Engineer: What surface does this minibinder cover on its target, a TfoX N-terminal domain-containing protein?

The target sequence is: MAYDEDLADRIRELIAGEPDVTEKKMFGGLAFLVGGNMSVAASGQGGLMVRVEPEDTDALVSKPHAQPFEMRGRAMQGWLRVEAEGVRTKRQLEPWVGRGVAYARSLPPKR

The starting binder is: DEEELLREMARLARKYPDAFVDVAEHVVQGRSLDDLPDDEPHREAKRVARRALEAGIDEILVFVMAAQ

Modelled complex:
Amino acid sequence: MAYDEDLADRIRELIAGEPDVTEKKMFGGLAFLVGGNMSVAASGQGGLMVRVEPEDTDALVSKPHAQPFEMRGRAMQGWLRVEAEGVRTKRQLEPWVGRGVAYARSLPPKR
Amino acid sequence: DEEELLREMARLARKYPDAFVDVAEHVVQGRSLDDLPDDEPHREAKRVARRALEAGIDEILVFVMAAQ
């Protein structure tokens, strides 16, 4: 199983100061959990999966390189993908990671 | 064990993808799994989803599907 190791390292650097972060290796990527709640993931197909507030999904998917997360044609509110091109630089990646971490931190911890 | 649960989730997502998506959607939206059919694909997907909910890893269902 594989994921974008460079992207994962870049995420680790951005969230190094966050408490209560765990990583979950999956068959298609590496998920970063904050307080047991998923925040972002490095996809094995490239790019970033981001968890956001469901009400913000439509606005956020209108941003460059962002697209709704769909499962077999069903769009899932609260989840989106950012193509690898949209997270190539730190300036591009940091806001997305920040949104995912902030949302996950706003949820009750899963313990 | 959690790693084995994740492996089973990925296997089931490949075996019965439509049933797994139905279940994952209900889990993410907080809807009752009892509203879904009781045919074998859905029974299996619901069984794994309930284990994930008990283990507190229900969001990972969405990620497993994204990896397919």

Analyst: It covers hydrophobic strands and neighbouring loops, bordered by positive charges. Binder helix 4 lies against target Met26, Phe27, Met38, Phe69 and Trp79, while helix 2 follows the target loop bearing Met71, Arg72, Arg74 and Met76. All structures and outcomes here are computed, not measured. Each variant is built on the best design so far, the incumbent, and compared with it.

Engineer: What does Val21Phe do in helix 2?

Analyst: The modelled interface improves, making this the incumbent. Valine touches target Met71, Arg72 and Arg74; phenylalanine trades Arg72 for Ala75 and Met76. The larger ring probably covers this methionine-bearing loop better, although binder Glu25 loses its salt bridge to target Arg74.

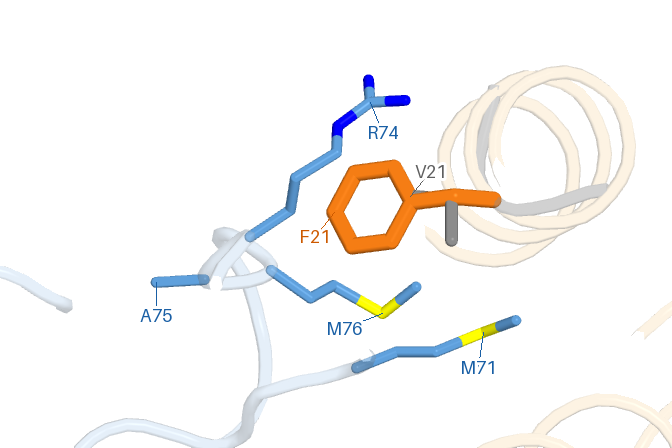
Val21Phe, with the old binder laid onto the new pose, shows the old side chain in gray, the new in orange, and target Met71, Arg74, Ala75 and Met76 in blue. These views use one predicted model apiece and draw its polar contacts as dashes; the text counts only contacts that most of the models share.

Engineer: What about Arg14Trp + Ala24Tyr, in helices 1 and 2?

Analyst: Predicted affinity decreases sharply. Binder Arg14 only grazes target Arg72, as Ala24 does target Met76. The aromatic replacements may be too bulky, but the variant has no reliable placement, so contacts cannot settle the cause.

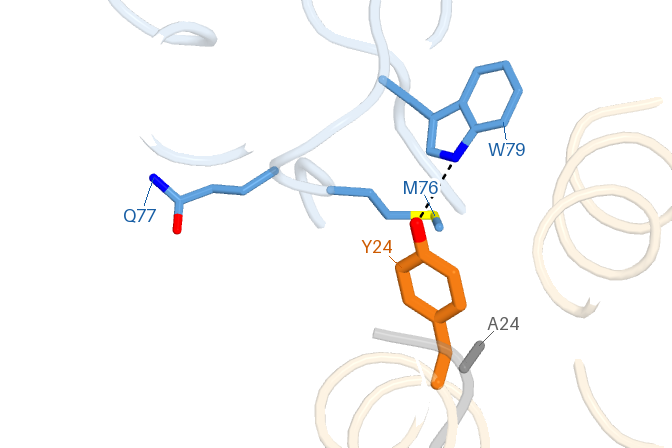
Ala24Tyr is shown with target Met76, Gln77 and Trp79.

Engineer: And Glu25Phe + Ile60Met, in helices 2 and 4?

Analyst: That ranks lower. In the incumbent, Glu25 rests against target Met76 and Ile60 against target Met26. Hydrophobic replacements might seem suited to methionines, yet the binding arrangement becomes uncertain, and neither edit can be singled out.

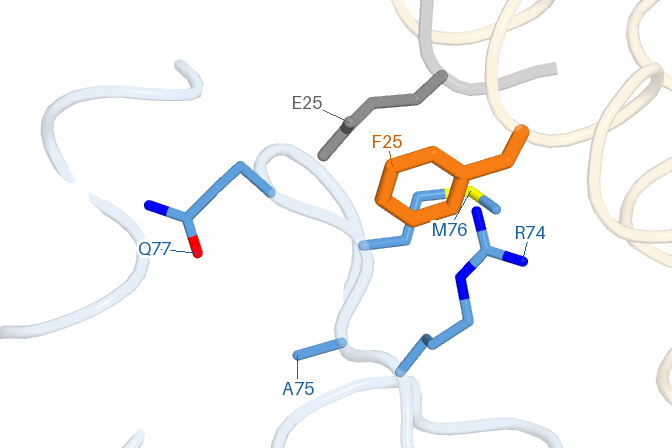
Glu25Phe appears beside target Arg74, Ala75, Met76 and Gln77.

Engineer: How does Gln29Thr + Val62Phe fare, in the same helices?

Analyst: It is a large predicted loss, with no dependable pose. Binder Gln29 meets target Pro54 and hydrogen-bonds to the backbone of target Gln77, while Val62 nestles among target Met38, Phe69 and Trp79. Threonine may fall short of that backbone, and phenylalanine may overfill the valine's space.

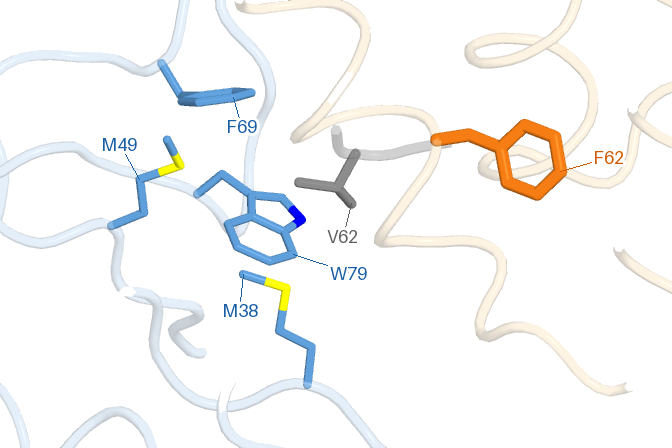
Val62Phe is drawn among target Met38, Met49, Phe69 and Trp79.

Engineer: What happens with Phe21Trp + Asp22Glu + Val62Asp?

Analyst: The modelled interface deteriorates severely, leaving the new contacts unknown. The edits alter binder Phe21 on the target loop, Asp22 in its salt bridge with target Arg74, and Val62 in its hydrophobic site. Burying a charge at position 62 is a plausible cost, though it is not isolated here.

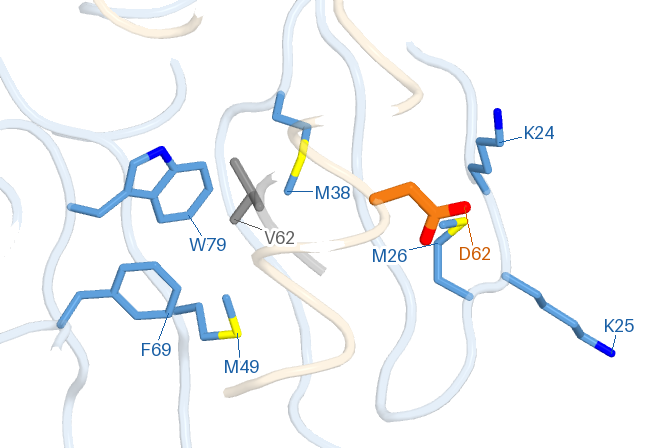
Val62Asp, with the variant laid onto the earlier pose, is shown with target residues including Met38, Phe69 and Trp79.

Engineer: Where does Arg14Val + Ala66Arg land?

Analyst: Far lower in the ranking, and without a trustworthy pose. Binder Arg14 has only marginal contact with target Arg72, but Ala66, in helix 4, sits against target Met49 and Phe69. A long, charged arginine probably fits poorly where a methyl group meets nonpolar neighbours.

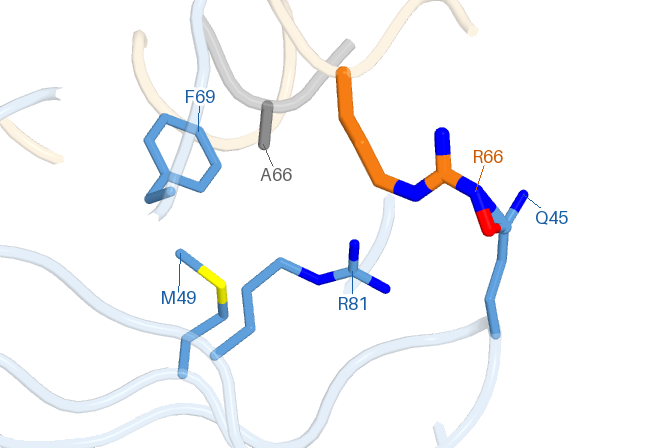
Ala66Arg appears with target Gln45, Met49, Phe69 and Arg81.

Engineer: What of Phe21Asn + Glu25Pro, both in helix 2?

Analyst: The pair is predicted to be very harmful. Both original residues touch target Met76, and the variant cannot be placed with confidence. Asparagine removes the aromatic surface and proline tends to break helices, so either could be responsible.

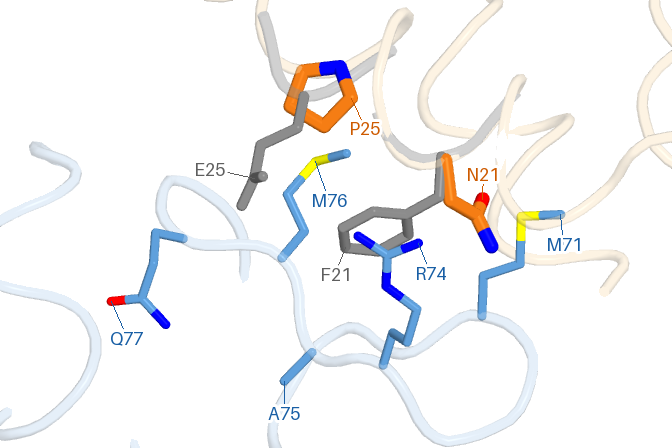
Phe21Asn + Glu25Pro is laid onto the earlier pose beside target Met71, Arg74, Ala75, Met76 and Gln77.

Engineer: And the loop edits Ile57Val + Gln68Arg?

Analyst: Predicted affinity decreases steeply. Binder Ile57 just brushes target Lys24, and Gln68 lies against target Met71. An arginine near target Arg72 might be repelled, but without a settled pose that remains a guess.

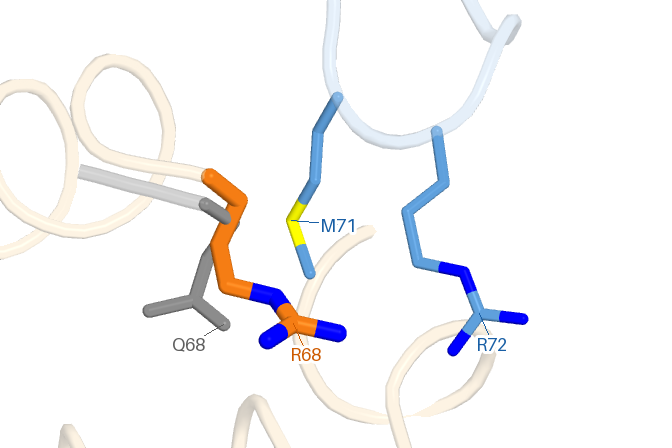
Gln68Arg is laid onto the earlier pose near target Met71 and Arg72.

Engineer: How about Leu6Gln + Glu25Gln, in helices 1 and 2?

Analyst: This is a predicted gain, and both edits join the incumbent. Binder Gln6 keeps leucine's contact with target Phe27 and adds a hydrogen bond to its backbone, while binder Glu3 also reaches Phe27. Gln25 only skims target Ala75, Met76 and Gln77, where glutamate leans on Met76. The hydrogen bond may explain the gain, but the edits share the credit.

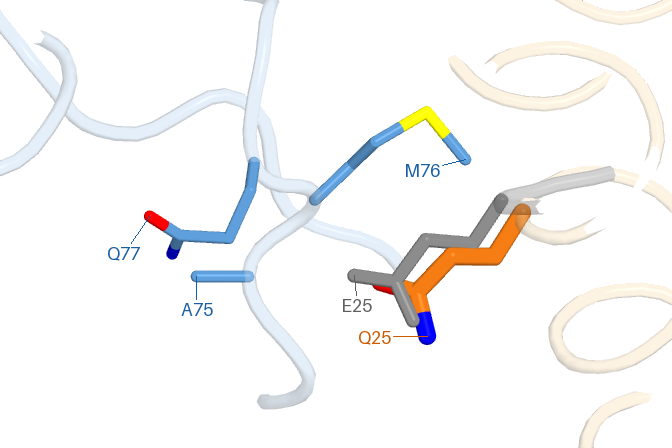
Glu25Gln is shown alongside target Ala75, Met76 and Gln77.

Engineer: What comes of Asp18Glu + Glu59Asp, in helices 2 and 4?

Analyst: The modelled interface deteriorates. Binder Asp18 has a salt bridge and a backbone hydrogen bond with target Arg74, whereas Glu18 hardly engages the loop. Asp59 gains a salt bridge to target Arg51 and a hydrogen bond to the backbone of target Met38, but gives up glutamate's contacts with target Met26 and Leu33. Charge is conserved, so side-chain length seems to matter.

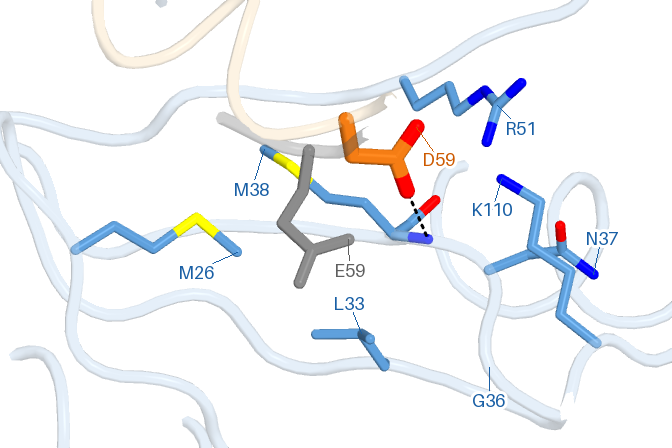
Glu59Asp is drawn with target residues including Met26, Leu33, Met38, Arg51 and Lys110.

Engineer: And Val28Thr + Asp58Glu + Met65Leu, also in helices 2 and 4?

Analyst: They are predicted to be harmless, ranking about level, and the incumbent stays. Binder Thr28 exchanges target Met76 for Trp79 and a backbone hydrogen bond with Arg51. Glu58 preserves the salt bridge to target Lys110, while Leu65 keeps target Met71 but loses Phe69 and Met76. Gains and losses may cancel.

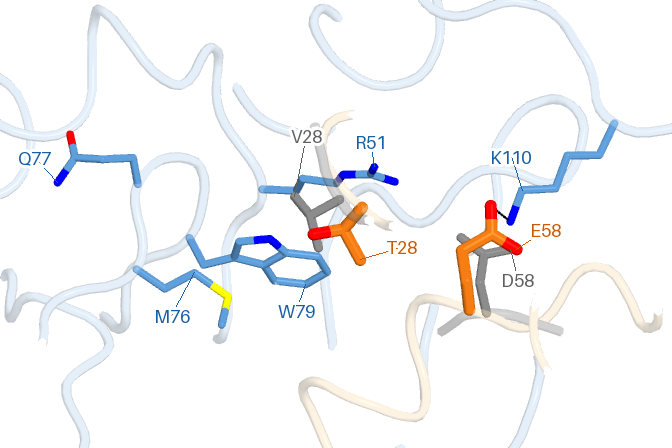
Val28Thr + Asp58Glu appears with target Arg51, Met76, Gln77, Trp79 and Lys110.

Engineer: What does Asp18Glu + Gln29Leu + Val64Ala do?

Analyst: Predicted affinity increases greatly, and this becomes the incumbent. Binder Leu29 meets target Pro54, and Ala64, in helix 4, meets target Phe27, where neither predecessor holds a steady contact. Glu18 moves the salt bridge from target Arg74 to Arg72 and touches Met71, and binder Gln25 now hydrogen-bonds to the backbone of target Gln77. Closer nonpolar fit is a reasonable inference. Asp18Glu also occurs in a losing variant, so its own effect is unclear.

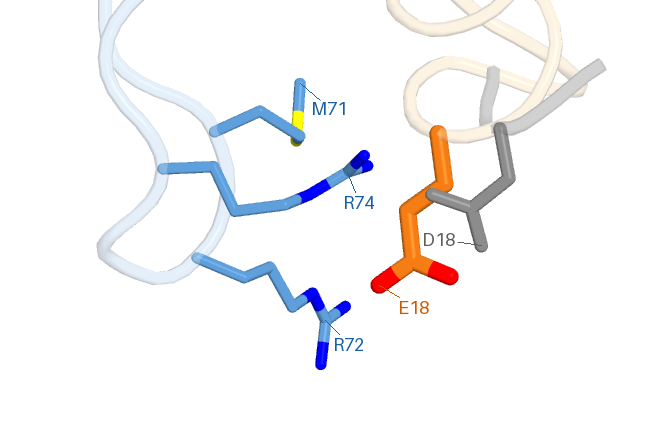
Asp18Glu is shown beside target Met71, Arg72 and Arg74.

Engineer: How does Ala10Leu + Phe63Met compare, in helices 1 and 4?

Analyst: It ranks higher, and both edits carry forward. Binder Leu10 settles against target Phe27, which alanine scarcely reaches. Met63 retains target Met26, Phe27, Gly29, Ala31 and Ala41, and swaps Met49 and Trp79 for Leu30 and Met38. Leucine's reach, methionine's flexibility along the strands, or both may help.

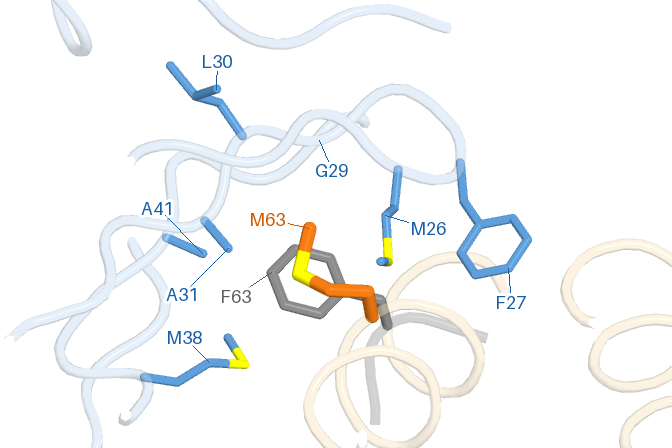
Phe63Met is drawn among target Met26, Phe27, Gly29, Leu30, Ala31, Met38 and Ala41.

Engineer: What about Glu59Thr + Met65Gln, both in helix 4?

Analyst: The predicted loss is large. In the incumbent, Glu59 forms salt bridges with target Lys24 and Lys110 and touches Met26 and Met38, while Met65 lies against target Phe69, Glu70, Met71 and Met76. Neither replacement holds a lasting contact, and the binder shifts, plausibly because charge pairing and hydrophobic coverage disappear together.

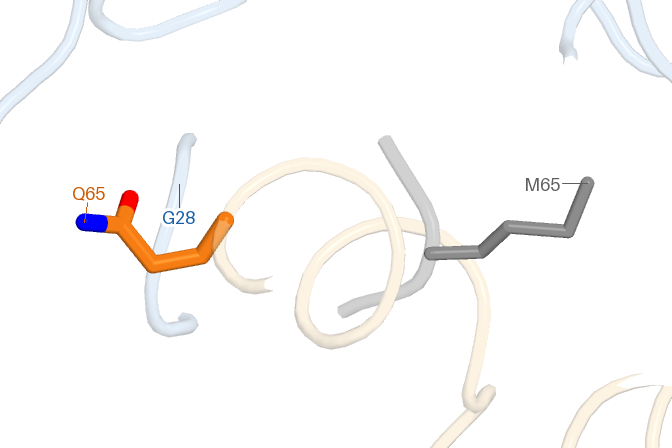
Met65Gln, with the old binder laid onto the new pose, is shown with target Gly28.

Engineer: And Leu10Gly + Asp22Gly + Ala64Pro?

Analyst: The modelled interface deteriorates badly. The glycines give up binder Leu10's contact with target Phe27 and Asp22's salt bridge with target Arg74, and Pro64 keeps only a faint touch on target Phe27. Glycine and proline may also destabilize the helices.

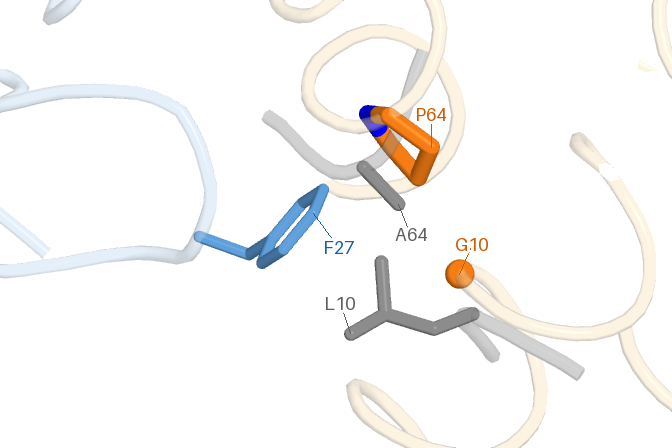
Ala64Pro + Leu10Gly appears with target Phe27.

Engineer: What happens with Glu59Tyr?

Analyst: It is predicted to be very harmful. Tyrosine lies against target Lys24, Met26, Leu33 and Met38, but cannot replace the salt bridges to Lys24 and Lys110. Binder Ile60 and Met63 also lose target Phe27. The ring apparently cannot make up for the missing charge.

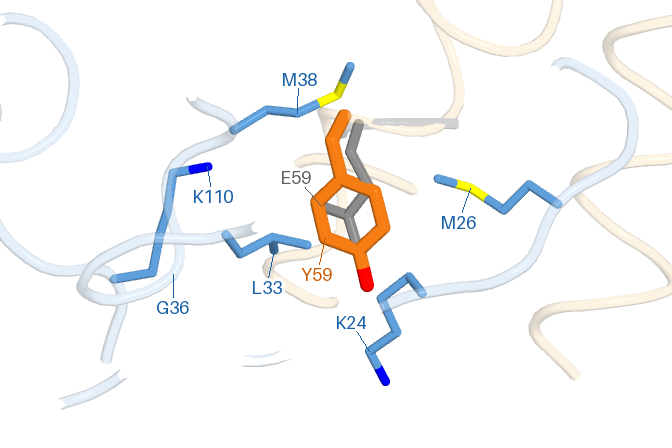
Glu59Tyr is shown with target Lys24, Met26, Leu33, Gly36, Met38 and Lys110.

Engineer: How does Glu59Thr fare?

Analyst: It ranks much lower. Threonine still touches target Met26 and Met38, but both salt bridges vanish. This edit therefore produces a large predicted loss even without Met65Gln. Since small and large neutral residues both do poorly, the charge probably matters.

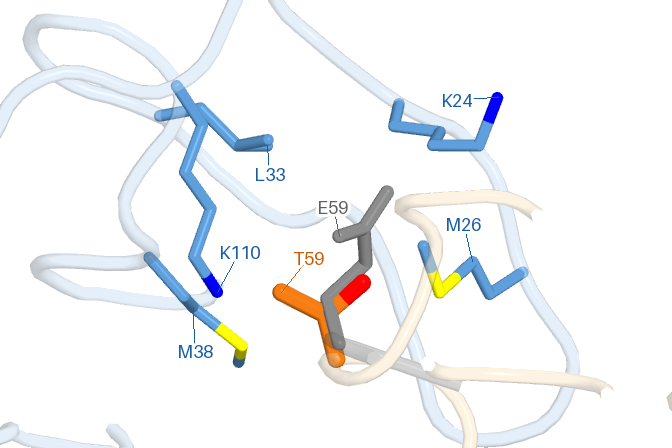
Glu59Thr is drawn with target Lys24, Met26, Leu33, Met38 and Lys110.

Engineer: Which design is best overall?

Analyst: The incumbent carrying Leu6Gln + Ala10Leu + Asp18Glu + Val21Phe + Glu25Gln + Gln29Leu + Phe63Met + Val64Ala. It ranks far higher than the start, and its interface is confidently predicted.

Its sequence is: DEEELQREMLRLARKYPEAFFDVAQHVVLGRSLDDLPDDEPHREAKRVARRALEAGIDEILVMAMAAQ

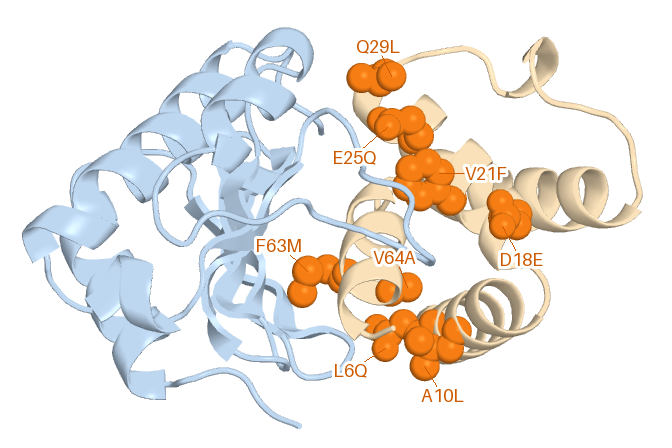
The whole final complex shows the target in pale blue and the binder in pale orange, with side chains that differ from the start as orange spheres.

Engineer: What does this target want from a binder?

Analyst: The predictions favor a closely fitted hydrophobic centre with acidic edges. On binder helix 4, that means Ile60, compact Val62 and Ala66, and flexible Met63 and Met65. Binder Gln6, Leu10 and Ala64 gather around target Phe27. On helix 2, Phe21 covers the target's Met76 loop, Gln25 hydrogen-bonds to the backbone of target Gln77, and Leu29 meets target Pro54. Binder Glu18 and Asp22 pair with target Arg74, Asp58 with target Lys110, and Glu59 with target Lys24 and Lys110.

The clearest evidence supports phenylalanine at 21 and glutamate at 59, since the other preferences rest on combined edits or contacts alone. The predictions favor keeping that glutamate's charge and probably its length, and avoiding bulky or charged residues at 62 and 66 and glycine or proline within the contacting helices.